An antibody Fv against a Salmonella transmembrane regulator

The target is a transmembrane regulator from Salmonella enterica I, and the sequence used here may be a single domain of it. The modelled site takes in two helical stretches and the loop between them, along with strands and loops from near both ends of the chain.

Target sequence: MSQNNYLIDKRVILDCERMTLSCAGESITISESERSLLIAFYEGLFKKDDLINYVWGRKGVVVSDASYYKLINQLRGSFDKIGLKGASVVTRPRVGVLLSVSIETVE

Starting Fv: VH: DVQLVESGGGLVQPGGSRKLSCSASGFTFSNNQMHWVRQAPEKGLEWVAYILRGGNIGYYADTVKGRFTISRDDPKNTLFLQMTSLRSEDTAMYYCVRQYKGPDLREDYFWGQGTTLTVSS VL: DIVMTQATSSVPVTPGESVSISCRSSKSLENLNGDNRLYWFLQRPGQSPQLLIYRASNRASGVPDRFSGSGSGTAFTLTISRLEAEDVGVYYCMQNLDQRHTFGAGTKLELK

Predicted starting complex, target first:
Amino acid sequence: MSQNNYLIDKRVILDCERMTLSCAGESITISESERSLLIAFYEGLFKKDDLINYVWGRKGVVVSDASYYKLINQLRGSFDKIGLKGASVVTRPRVGVLLSVSIETVE
Amino acid sequence: DVQLVESGGGLVQPGGSRKLSCSASGFTFSNNQMHWVRQAPEKGLEWVAYILRGGNIGYYADTVKGRFTISRDDPKNTLFLQMTSLRSEDTAMYYCVRQYKGPDLREDYFWGQGTTLTVSS
Amino acid sequence: DIVMTQATSSVPVTPGESVSISCRSSKSLENLNGDNRLYWFLQRPGQSPQLLIYRASNRASGVPDRFSGSGSGTAFTLTISRLEAEDVGVYYCMQNLDQRHTFGAGTKLELK
Repeated sequence: MSQNNYLIDKRVILDCERMTLSCAGESITISESERSLLIAFYEGLFKKDDLINYVWGRKGVVVSDASYYKLINQLRGSFDKIGLKGASVVTRPRVGVLLSVSIETVE
Repeated sequence: DVQLVESGGGLVQPGGSRKLSCSASGFTFSNNQMHWVRQAPEKGLEWVAYILRGGNIGYYADTVKGRFTISRDDPKNTLFLQMTSLRSEDTAMYYCVRQYKGPDLREDYFWGQGTTLTVSS
Repeated sequence: DIVMTQATSSVPVTPGESVSISCRSSKSLENLNGDNRLYWFLQRPGQSPQLLIYRASNRASGVPDRFSGSGSGTAFTLTISRLEAEDVGVYYCMQNLDQRHTFGAGTKLELK
């Protein structure tokens, strides 16, 4: 039941079950961690520790800061591939990371 | 229609424990952040805790941290608040609250009718 | 925690008048996306609270257009034009900027 899908920037569909981003007939696959990170942004999380806990900690997985920064860069790459611009994943030093585009549920 | 029905309140002695429940219907429970908010007699609203969707990550007010645990059972559409080390200051009406985030960035908060907890010797 | 300050006194009102209620926060409620995370709730006598305004200026579903919200940063106002008898009750502002939420103390509107 919890397979909610999301609409990003009012044009890109995140399909949580298939783990894809799609737009205008094009589709790419993203990782489970990328899916979790996008959902964390939807939940309103932006601080590094909260994002790490959501993506990994709640599943009992401990990761390094390097893994976190790698995931951020991975998501930027996926955004570039589907036309969302990697710059939409914005790092604010000493504050956190956020999306500069909307993310909302699809009903 | 969205319905939230709280239960489990009543009279408890200081130092005691109590588990509140909230039965939810009329929406996809697993897709929502859920909150507990309380209101002491003749007082204002105080946020107590909320829980993220999809997991057991909860956030708490300082006044209850370490004593209260928020949890959810998504298959049963139920929200819980496990309370321990209860104090007279915990006496309040406890509301179950659904935080709705919908299309076009619309938001709403849907409140149950509350259940009363009285902590008294 | 972010402290939310409202007038805590009762404000006597008469149906048909316009009323404004103020709320101030101890720090800016503007998040990283530029949204002001300020919310207004009404609790009518004997009822559960209901949301009136989300993100400072947006009316929740079903809320009459006589309710409007304004402000940004640390200072916010709820305005009720053409007040009706059913609008009496306690008005609370709330912030959800961080994971730890806080309410103001409430402003009571009651008929003269």

Every structure and outcome here is a prediction, and none comes from an experiment. Binder residues are marked VH or VL and numbered sequentially along each chain, without an antibody numbering scheme. Each candidate is built on and compared with the parent sequence, meaning the best design up to that point.

We begin with aspartate in place of VH Ser30, a CDR-H1 residue that just grazes target Met1. In a word, the prediction is worse, and by a wide margin. The complex has no reliable pose, and so faint an original contact does little to explain why.

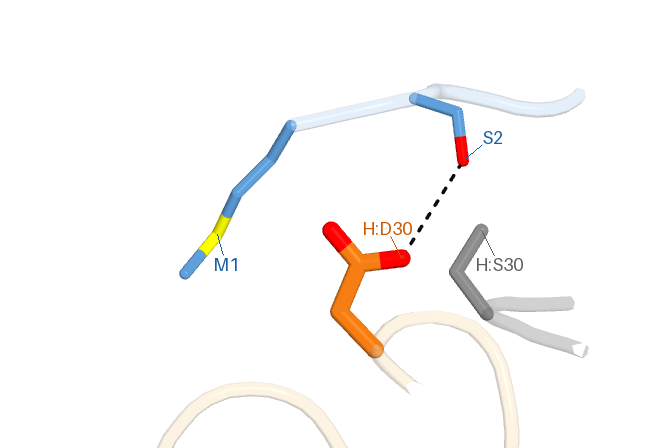
Aspartate in place of VH Ser30 is shown near target Met1 and Ser2, with the old side chain gray, the new one orange and target residues blue. The close-ups each come from a single predicted structure, whose polar contacts are dashed; the text counts only contacts that most of the models share.

Next comes valine in place of VH Ile57, which lies in CDR-H2 against target Asn53, Tyr54 and Arg58. With this swap, the Fv is predicted to rank far below the parent sequence. It cannot be placed with confidence, but valine is one carbon smaller, and I suspect it covers this helical surface less well.

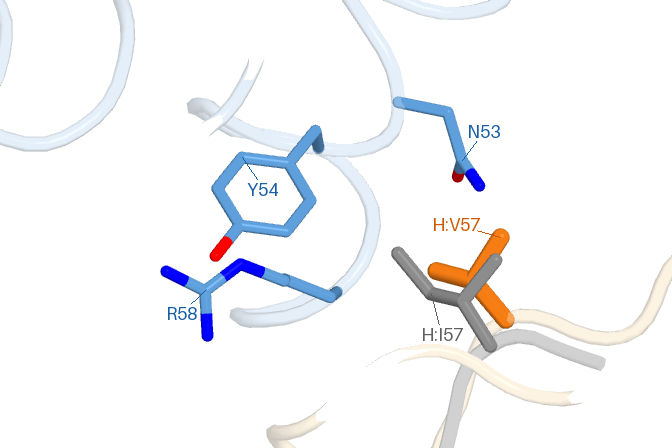
Valine in place of VH Ile57, with target Asn53, Tyr54 and Arg58.

In CDR-L1, a candidate puts leucine in place of VL Asn31, which has no consistent contact with the target. Predicted binding is lower, and the pose is uncertain. The effect may be indirect, since the neighbouring VL Leu32 and Asn33 do touch the target.

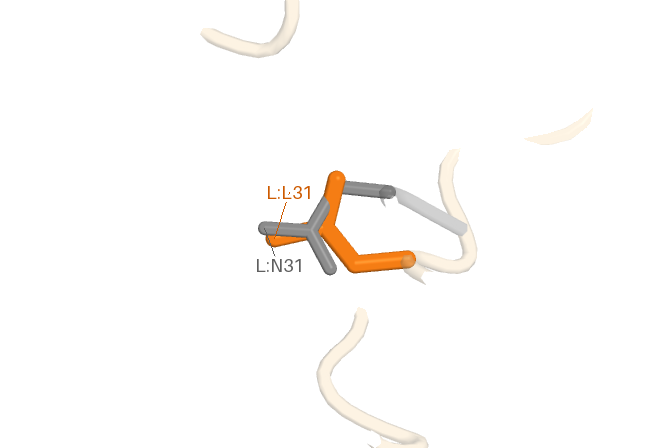
Leucine in place of VL Asn31, overlaid on the parent pose, with no target residue near enough to draw.

In CDR-H3, aspartate goes in place of VH Gly102, which brushes target Glu104 and Thr105. Following this swap, the target is expected to be bound far less well than by the parent sequence. No dependable pose emerges. A carboxylate may be unwelcome near target Glu104 and Glu107, or the loop may need glycine's flexibility.

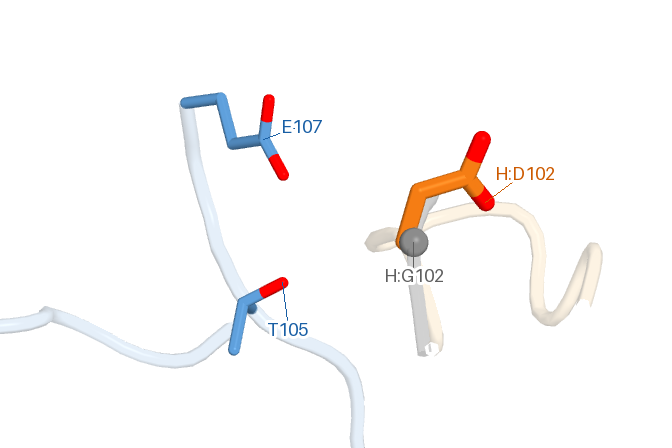
Aspartate in place of VH Gly102, overlaid on the parent pose, with target Thr105 and Glu107.

Now take tyrosine in place of VL Leu97, a CDR-L3 residue that only just reaches target Phe46. If I had to sum up the prediction, it would be much better. The tyrosine rests against Phe46, VL Asp98 gains a salt bridge to target Lys47, and VL Leu32 meets target Ser100, although VH Arg53 loses its packing against target Glu43. The larger ring plausibly helps seat the light chain. This candidate becomes the parent sequence.

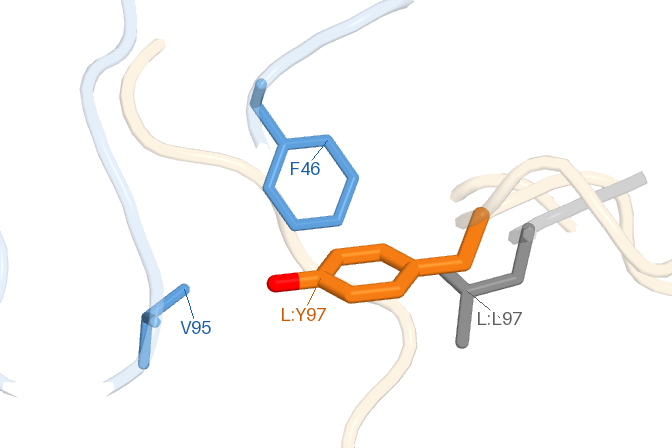
Tyrosine in place of VL Leu97, with target Phe46 and Val95.

The next candidate has arginine in place of VH Gly54, a CDR-H2 position with no lasting target contact. It is predicted to rank above the parent sequence as a binder. The arginine lightly touches target Ser2, Gln3 and Asn4, and VH Arg53 recovers its packing against target Glu43. A long side chain may help by reaching the target's N-terminal segment, and the swap is carried forward with VL Tyr97.

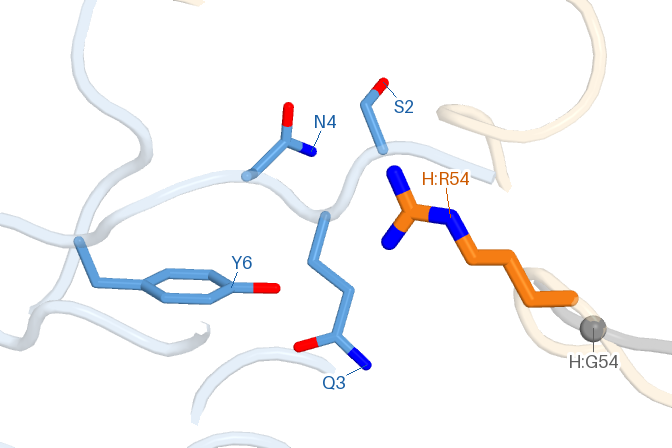
Arginine in place of VH Gly54, with target Ser2, Gln3, Asn4 and Tyr6.

Two swaps then arrive together: methionine in place of VH Leu52, which sits against target Glu43, Leu45 and Tyr54, and phenylalanine in place of VL Tyr97, which in the current parent sequence only grazes target Phe46. For this pair, computed binding is much lower. Both new residues keep their predecessors' contacts, so the contacts do not explain the drop, and I cannot assign it to either swap.

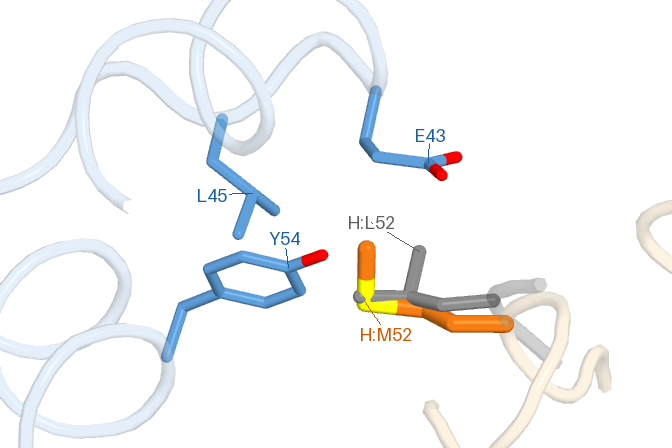
Methionine in place of VH Leu52, with target Glu43, Leu45 and Tyr54.

Tyrosine in place of VH Leu52, on its own, changes that same CDR-H2 contact with target Glu43, Leu45 and Tyr54. The target is predicted to be held far more weakly than by the parent sequence. There is no trustworthy pose to inspect, but the ring may be too bulky for the space leucine fills.

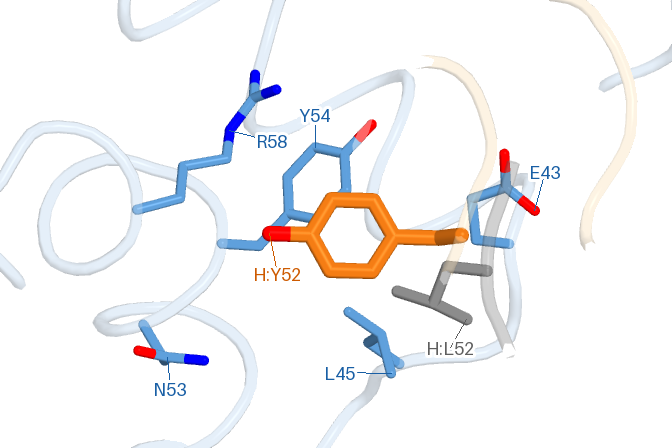
Tyrosine in place of VH Leu52, with target Glu43, Leu45, Asn53, Tyr54 and Arg58.

Another candidate combines phenylalanine in place of VH Arg53 with lysine in place of VH Pro103. The arginine lies against target Tyr42 and Glu43, forms a salt bridge with Glu43 and hydrogen bonds to target Tyr6, while the proline rests on target Glu107. My short reading of the prediction is much worse. Phenylalanine contacts target Ile39, Tyr42 and Glu43, and its backbone hydrogen bonds to Glu43, but the salt bridge and the Tyr6 bond are gone. The lysine merely skims target Glu104, and VH Arg54 now sits near the like-charged target Arg58. Either swap could be responsible.

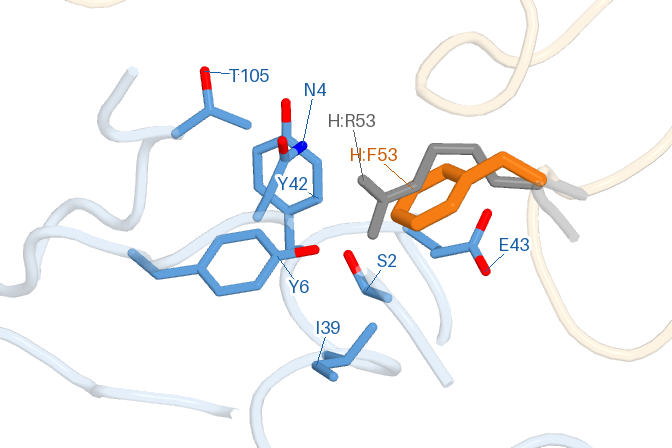
Phenylalanine in place of VH Arg53, with target residues including Tyr6, Ile39, Tyr42 and Glu43.

Proline in place of VH Lys101 comes paired with phenylalanine in place of VL Tyr97. The CDR-H3 lysine lies along target Tyr42 and hydrogen bonds to its backbone, and the VL tyrosine brushes target Phe46. With both swaps, the Fv is expected to rank far below the parent sequence, and its pose is unresolved. Proline cannot donate that hydrogen bond and may bend the loop, though the phenylalanine could also contribute.

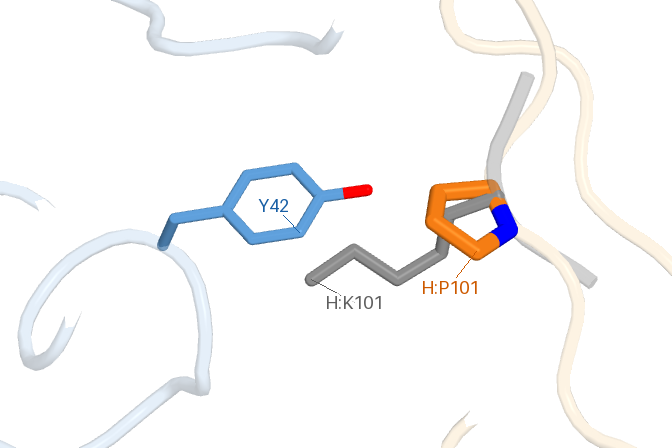
Proline in place of VH Lys101, overlaid on the parent pose, with target Tyr42.

Back in CDR-H1, glutamate goes in place of VH Gln33, which hydrogen bonds to both the side chain and the backbone of target Glu43. Modelled binding is much lower. Those bonds disappear, leaving one carboxylate close to another. Since the size hardly changes, the likely cause is the exchange of a hydrogen bond donor for a repelling charge.

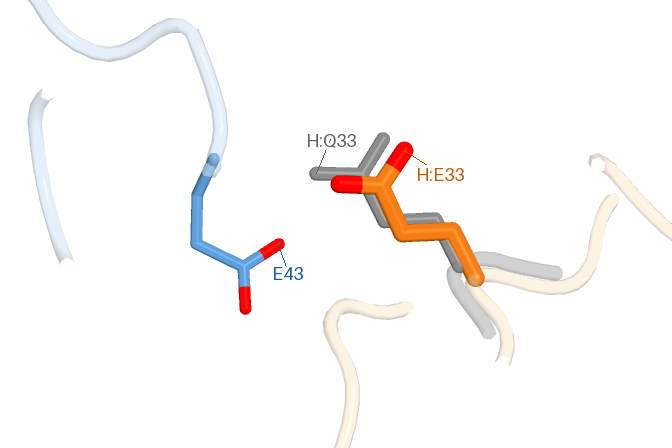
Glutamate in place of VH Gln33, with target Glu43.

In CDR-H2, serine in place of VH Arg54 accompanies glutamine in place of VH Tyr59. The arginine skims target Ser2 to Asn4, while the tyrosine covers target Leu45 and Asp50 and hydrogen bonds to Asp50. Following these swaps, the target is predicted to be bound much less well than by the parent sequence. Serine only grazes target Met1, glutamine only grazes Asp50, and VH Leu52 comes off Leu45, despite some added light-chain packing. I suspect the missing ring matters, but neither swap is tested alone.

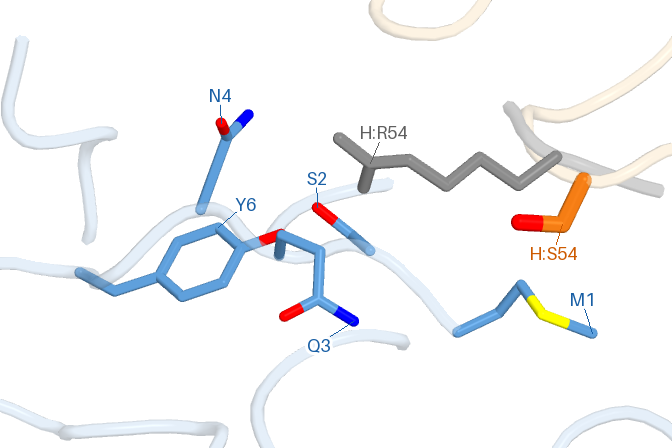
Serine in place of VH Arg54, with target Met1, Ser2, Gln3, Asn4 and Tyr6.

Isoleucine in place of VH Gln33 returns us to the amide that hydrogen bonds to target Glu43. Put briefly, the prediction is far worse, with no settled pose. Isoleucine brings no charge, so repulsion alone cannot account for both results at this position. What the two swaps share is loss of the amide, which suggests its hydrogen bonds matter.

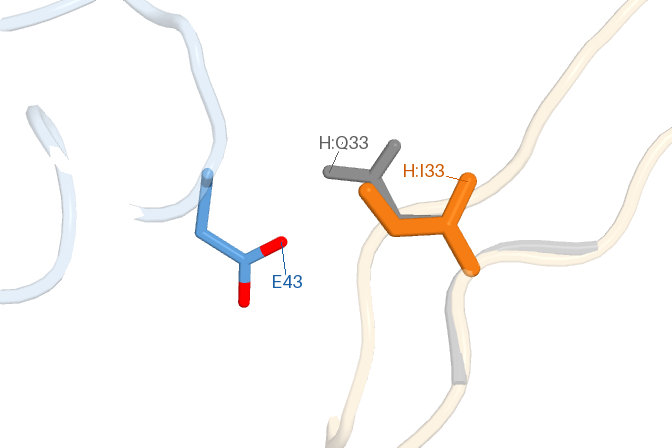
Isoleucine in place of VH Gln33, overlaid on the parent pose, with target Glu43.

Leucine in place of VH Arg53 is a single swap at the residue that engages target Tyr6, Tyr42 and Glu43. The candidate is predicted to rank below the parent sequence. Leucine still lies against Tyr42 and Glu43 and makes a backbone hydrogen bond to Glu43, while several contacts shift elsewhere. Like phenylalanine, it lacks the salt bridge and the Tyr6 bond, so packing apparently does not replace arginine's polar interactions.

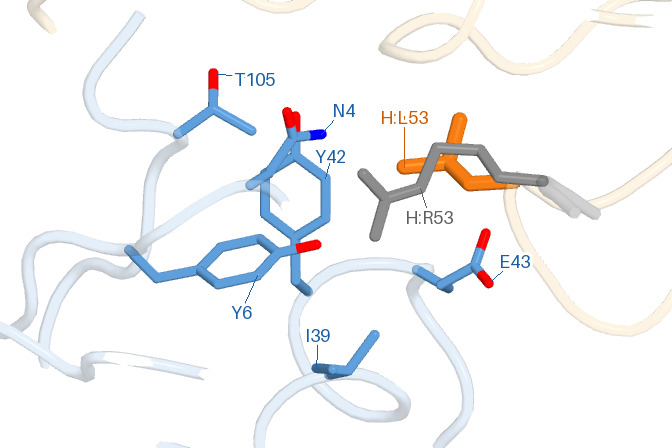
Leucine in place of VH Arg53, with target residues including Tyr6, Ile39, Tyr42 and Glu43.

Next are glycine in place of VH Ser30, which by now has no regular target contact, and arginine in place of VH Leu105, which sits against target Ser102 and Glu104. For this candidate, predicted binding is lower. Glycine makes no stable contact, and arginine only brushes those two residues, forming no salt bridge. Lost leucine packing is a plausible cause, though a looser CDR-H1 is possible too.

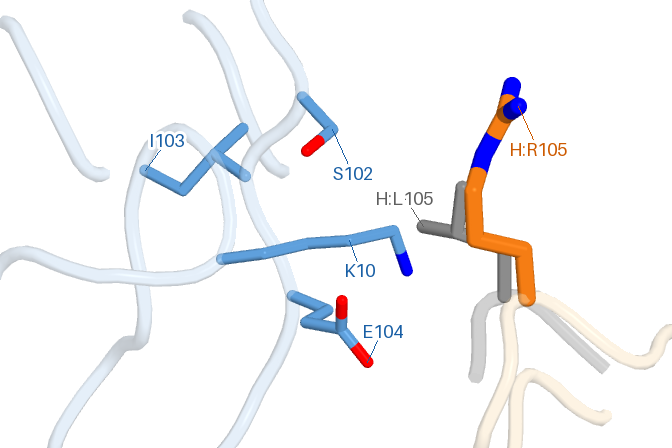
Arginine in place of VH Leu105, with target Lys10, Ser102, Ile103 and Glu104.

In CDR-L3, isoleucine goes in place of VL Gln99, which hydrogen bonds to the backbone of target Gly44 and leans on target Leu45. The target is then expected to be bound far more weakly than by the parent sequence. Isoleucine keeps the Leu45 contact but loses the bond. VH Leu52 also leaves Leu45, and VH Tyr59 loses its hydrogen bond to target Asp50, so the glutamine may help align both chains on this loop.

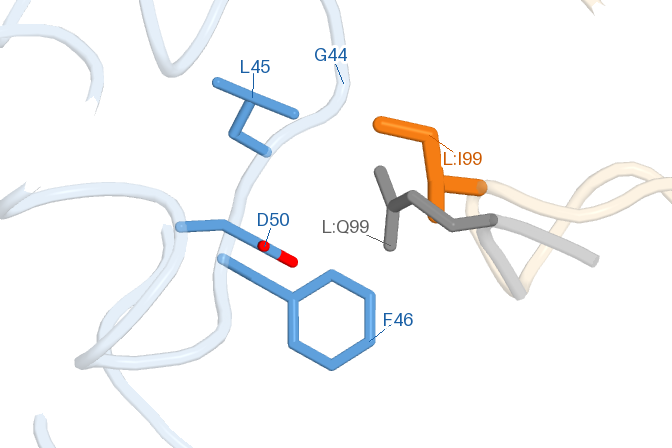
Isoleucine in place of VL Gln99, with target Gly44, Leu45, Phe46 and Asp50.

Another pair is alanine in place of VH Gly55, which has no persistent target contact, and glycine in place of VH Asp104. The aspartate hydrogen bonds through its backbone to target Glu104, with the two acidic side chains close together. Its salt bridge to target Lys10 in the starting model is absent in the parent sequence. In a word, the prediction is better. Glycine keeps the backbone bond without the like charge, and alanine makes no consistent contact. Relief of repulsion is the natural inference, though alanine could help by shaping CDR-H2. Both swaps are carried forward.

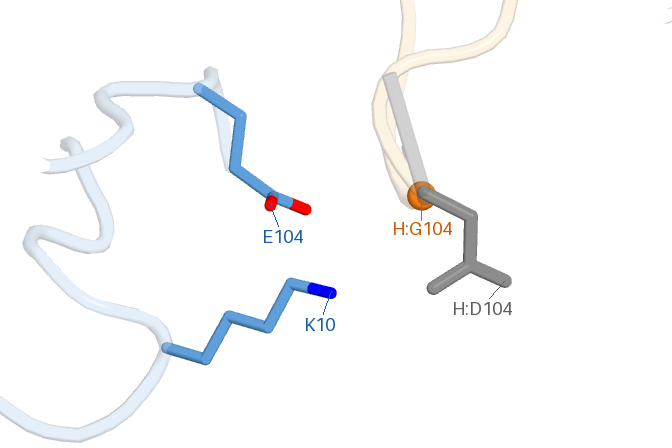
Glycine in place of VH Asp104, with target Lys10 and Glu104.

Proline in place of VL Asp98 alters a CDR-L3 residue that rests against target Phe46. With it, the Fv is predicted to rank far below the parent sequence. Proline keeps that contact, while VH Leu52 loses its packing against target Glu43. This hardly explains so large a drop, though proline may constrain the loop unfavourably.

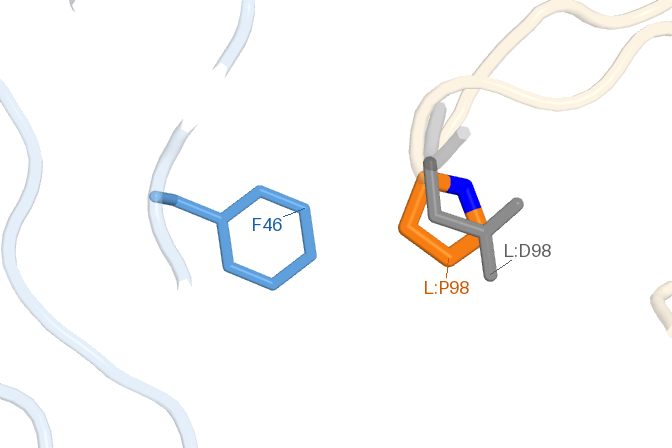
Proline in place of VL Asp98, with target Phe46.

The best design overall has tyrosine in place of VL Leu97, arginine in place of VH Gly54, alanine in place of VH Gly55 and glycine in place of VH Asp104. It is predicted to bind far better than the starting Fv, and its interface is modelled with confidence.

Final Fv: VH: DVQLVESGGGLVQPGGSRKLSCSASGFTFSNNQMHWVRQAPEKGLEWVAYILRRANIGYYADTVKGRFTISRDDPKNTLFLQMTSLRSEDTAMYYCVRQYKGPGLREDYFWGQGTTLTVSS VL: DIVMTQATSSVPVTPGESVSISCRSSKSLENLNGDNRLYWFLQRPGQSPQLLIYRASNRASGVPDRFSGSGSGTAFTLTISRLEAEDVGVYYCMQNYDQRHTFGAGTKLELK

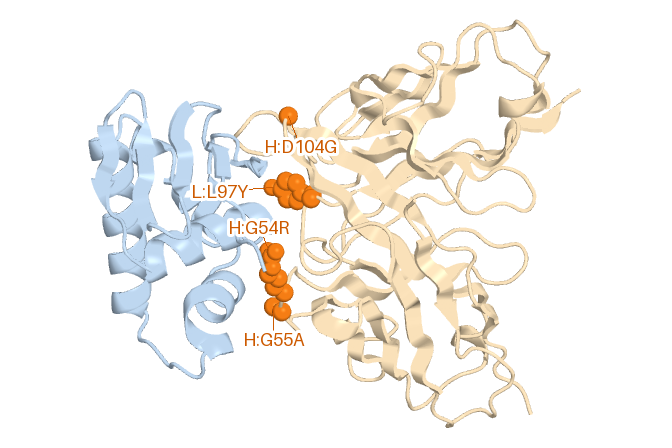
The whole final complex, with the target pale blue, the Fv pale orange and the side chains that differ from the start as orange spheres.

What the predictions favor against this target is a set of polar partners for its stretch from Tyr42 to Gly44. That means an amide at VH 33 and arginine at VH 53 for target Glu43, and glutamine at VL 99 for the backbone of target Gly44. Around these, they favor closely fitting aliphatic side chains, leucine at VH 52 and isoleucine at VH 57. VH Tyr59, Lys101, Pro103 and Leu105 also carry the modelled interface, though each is changed only alongside another swap.

At the edges, the predictions prefer tyrosine to leucine at VL 97, near target Phe46, and arginine to glycine at VH 54, which in the final model hydrogen bonds to the backbone of target Ser2. They also favor glycine at VH 104 together with alanine at VH 55. They argue against acidic side chains facing target Glu43 or Glu104, against trading hydrogen-bonding side chains for purely hydrophobic ones, and against proline at VL 98. Even positions with little or no target contact, such as VH Ser30 and VL Asn31, cannot be assumed free to change.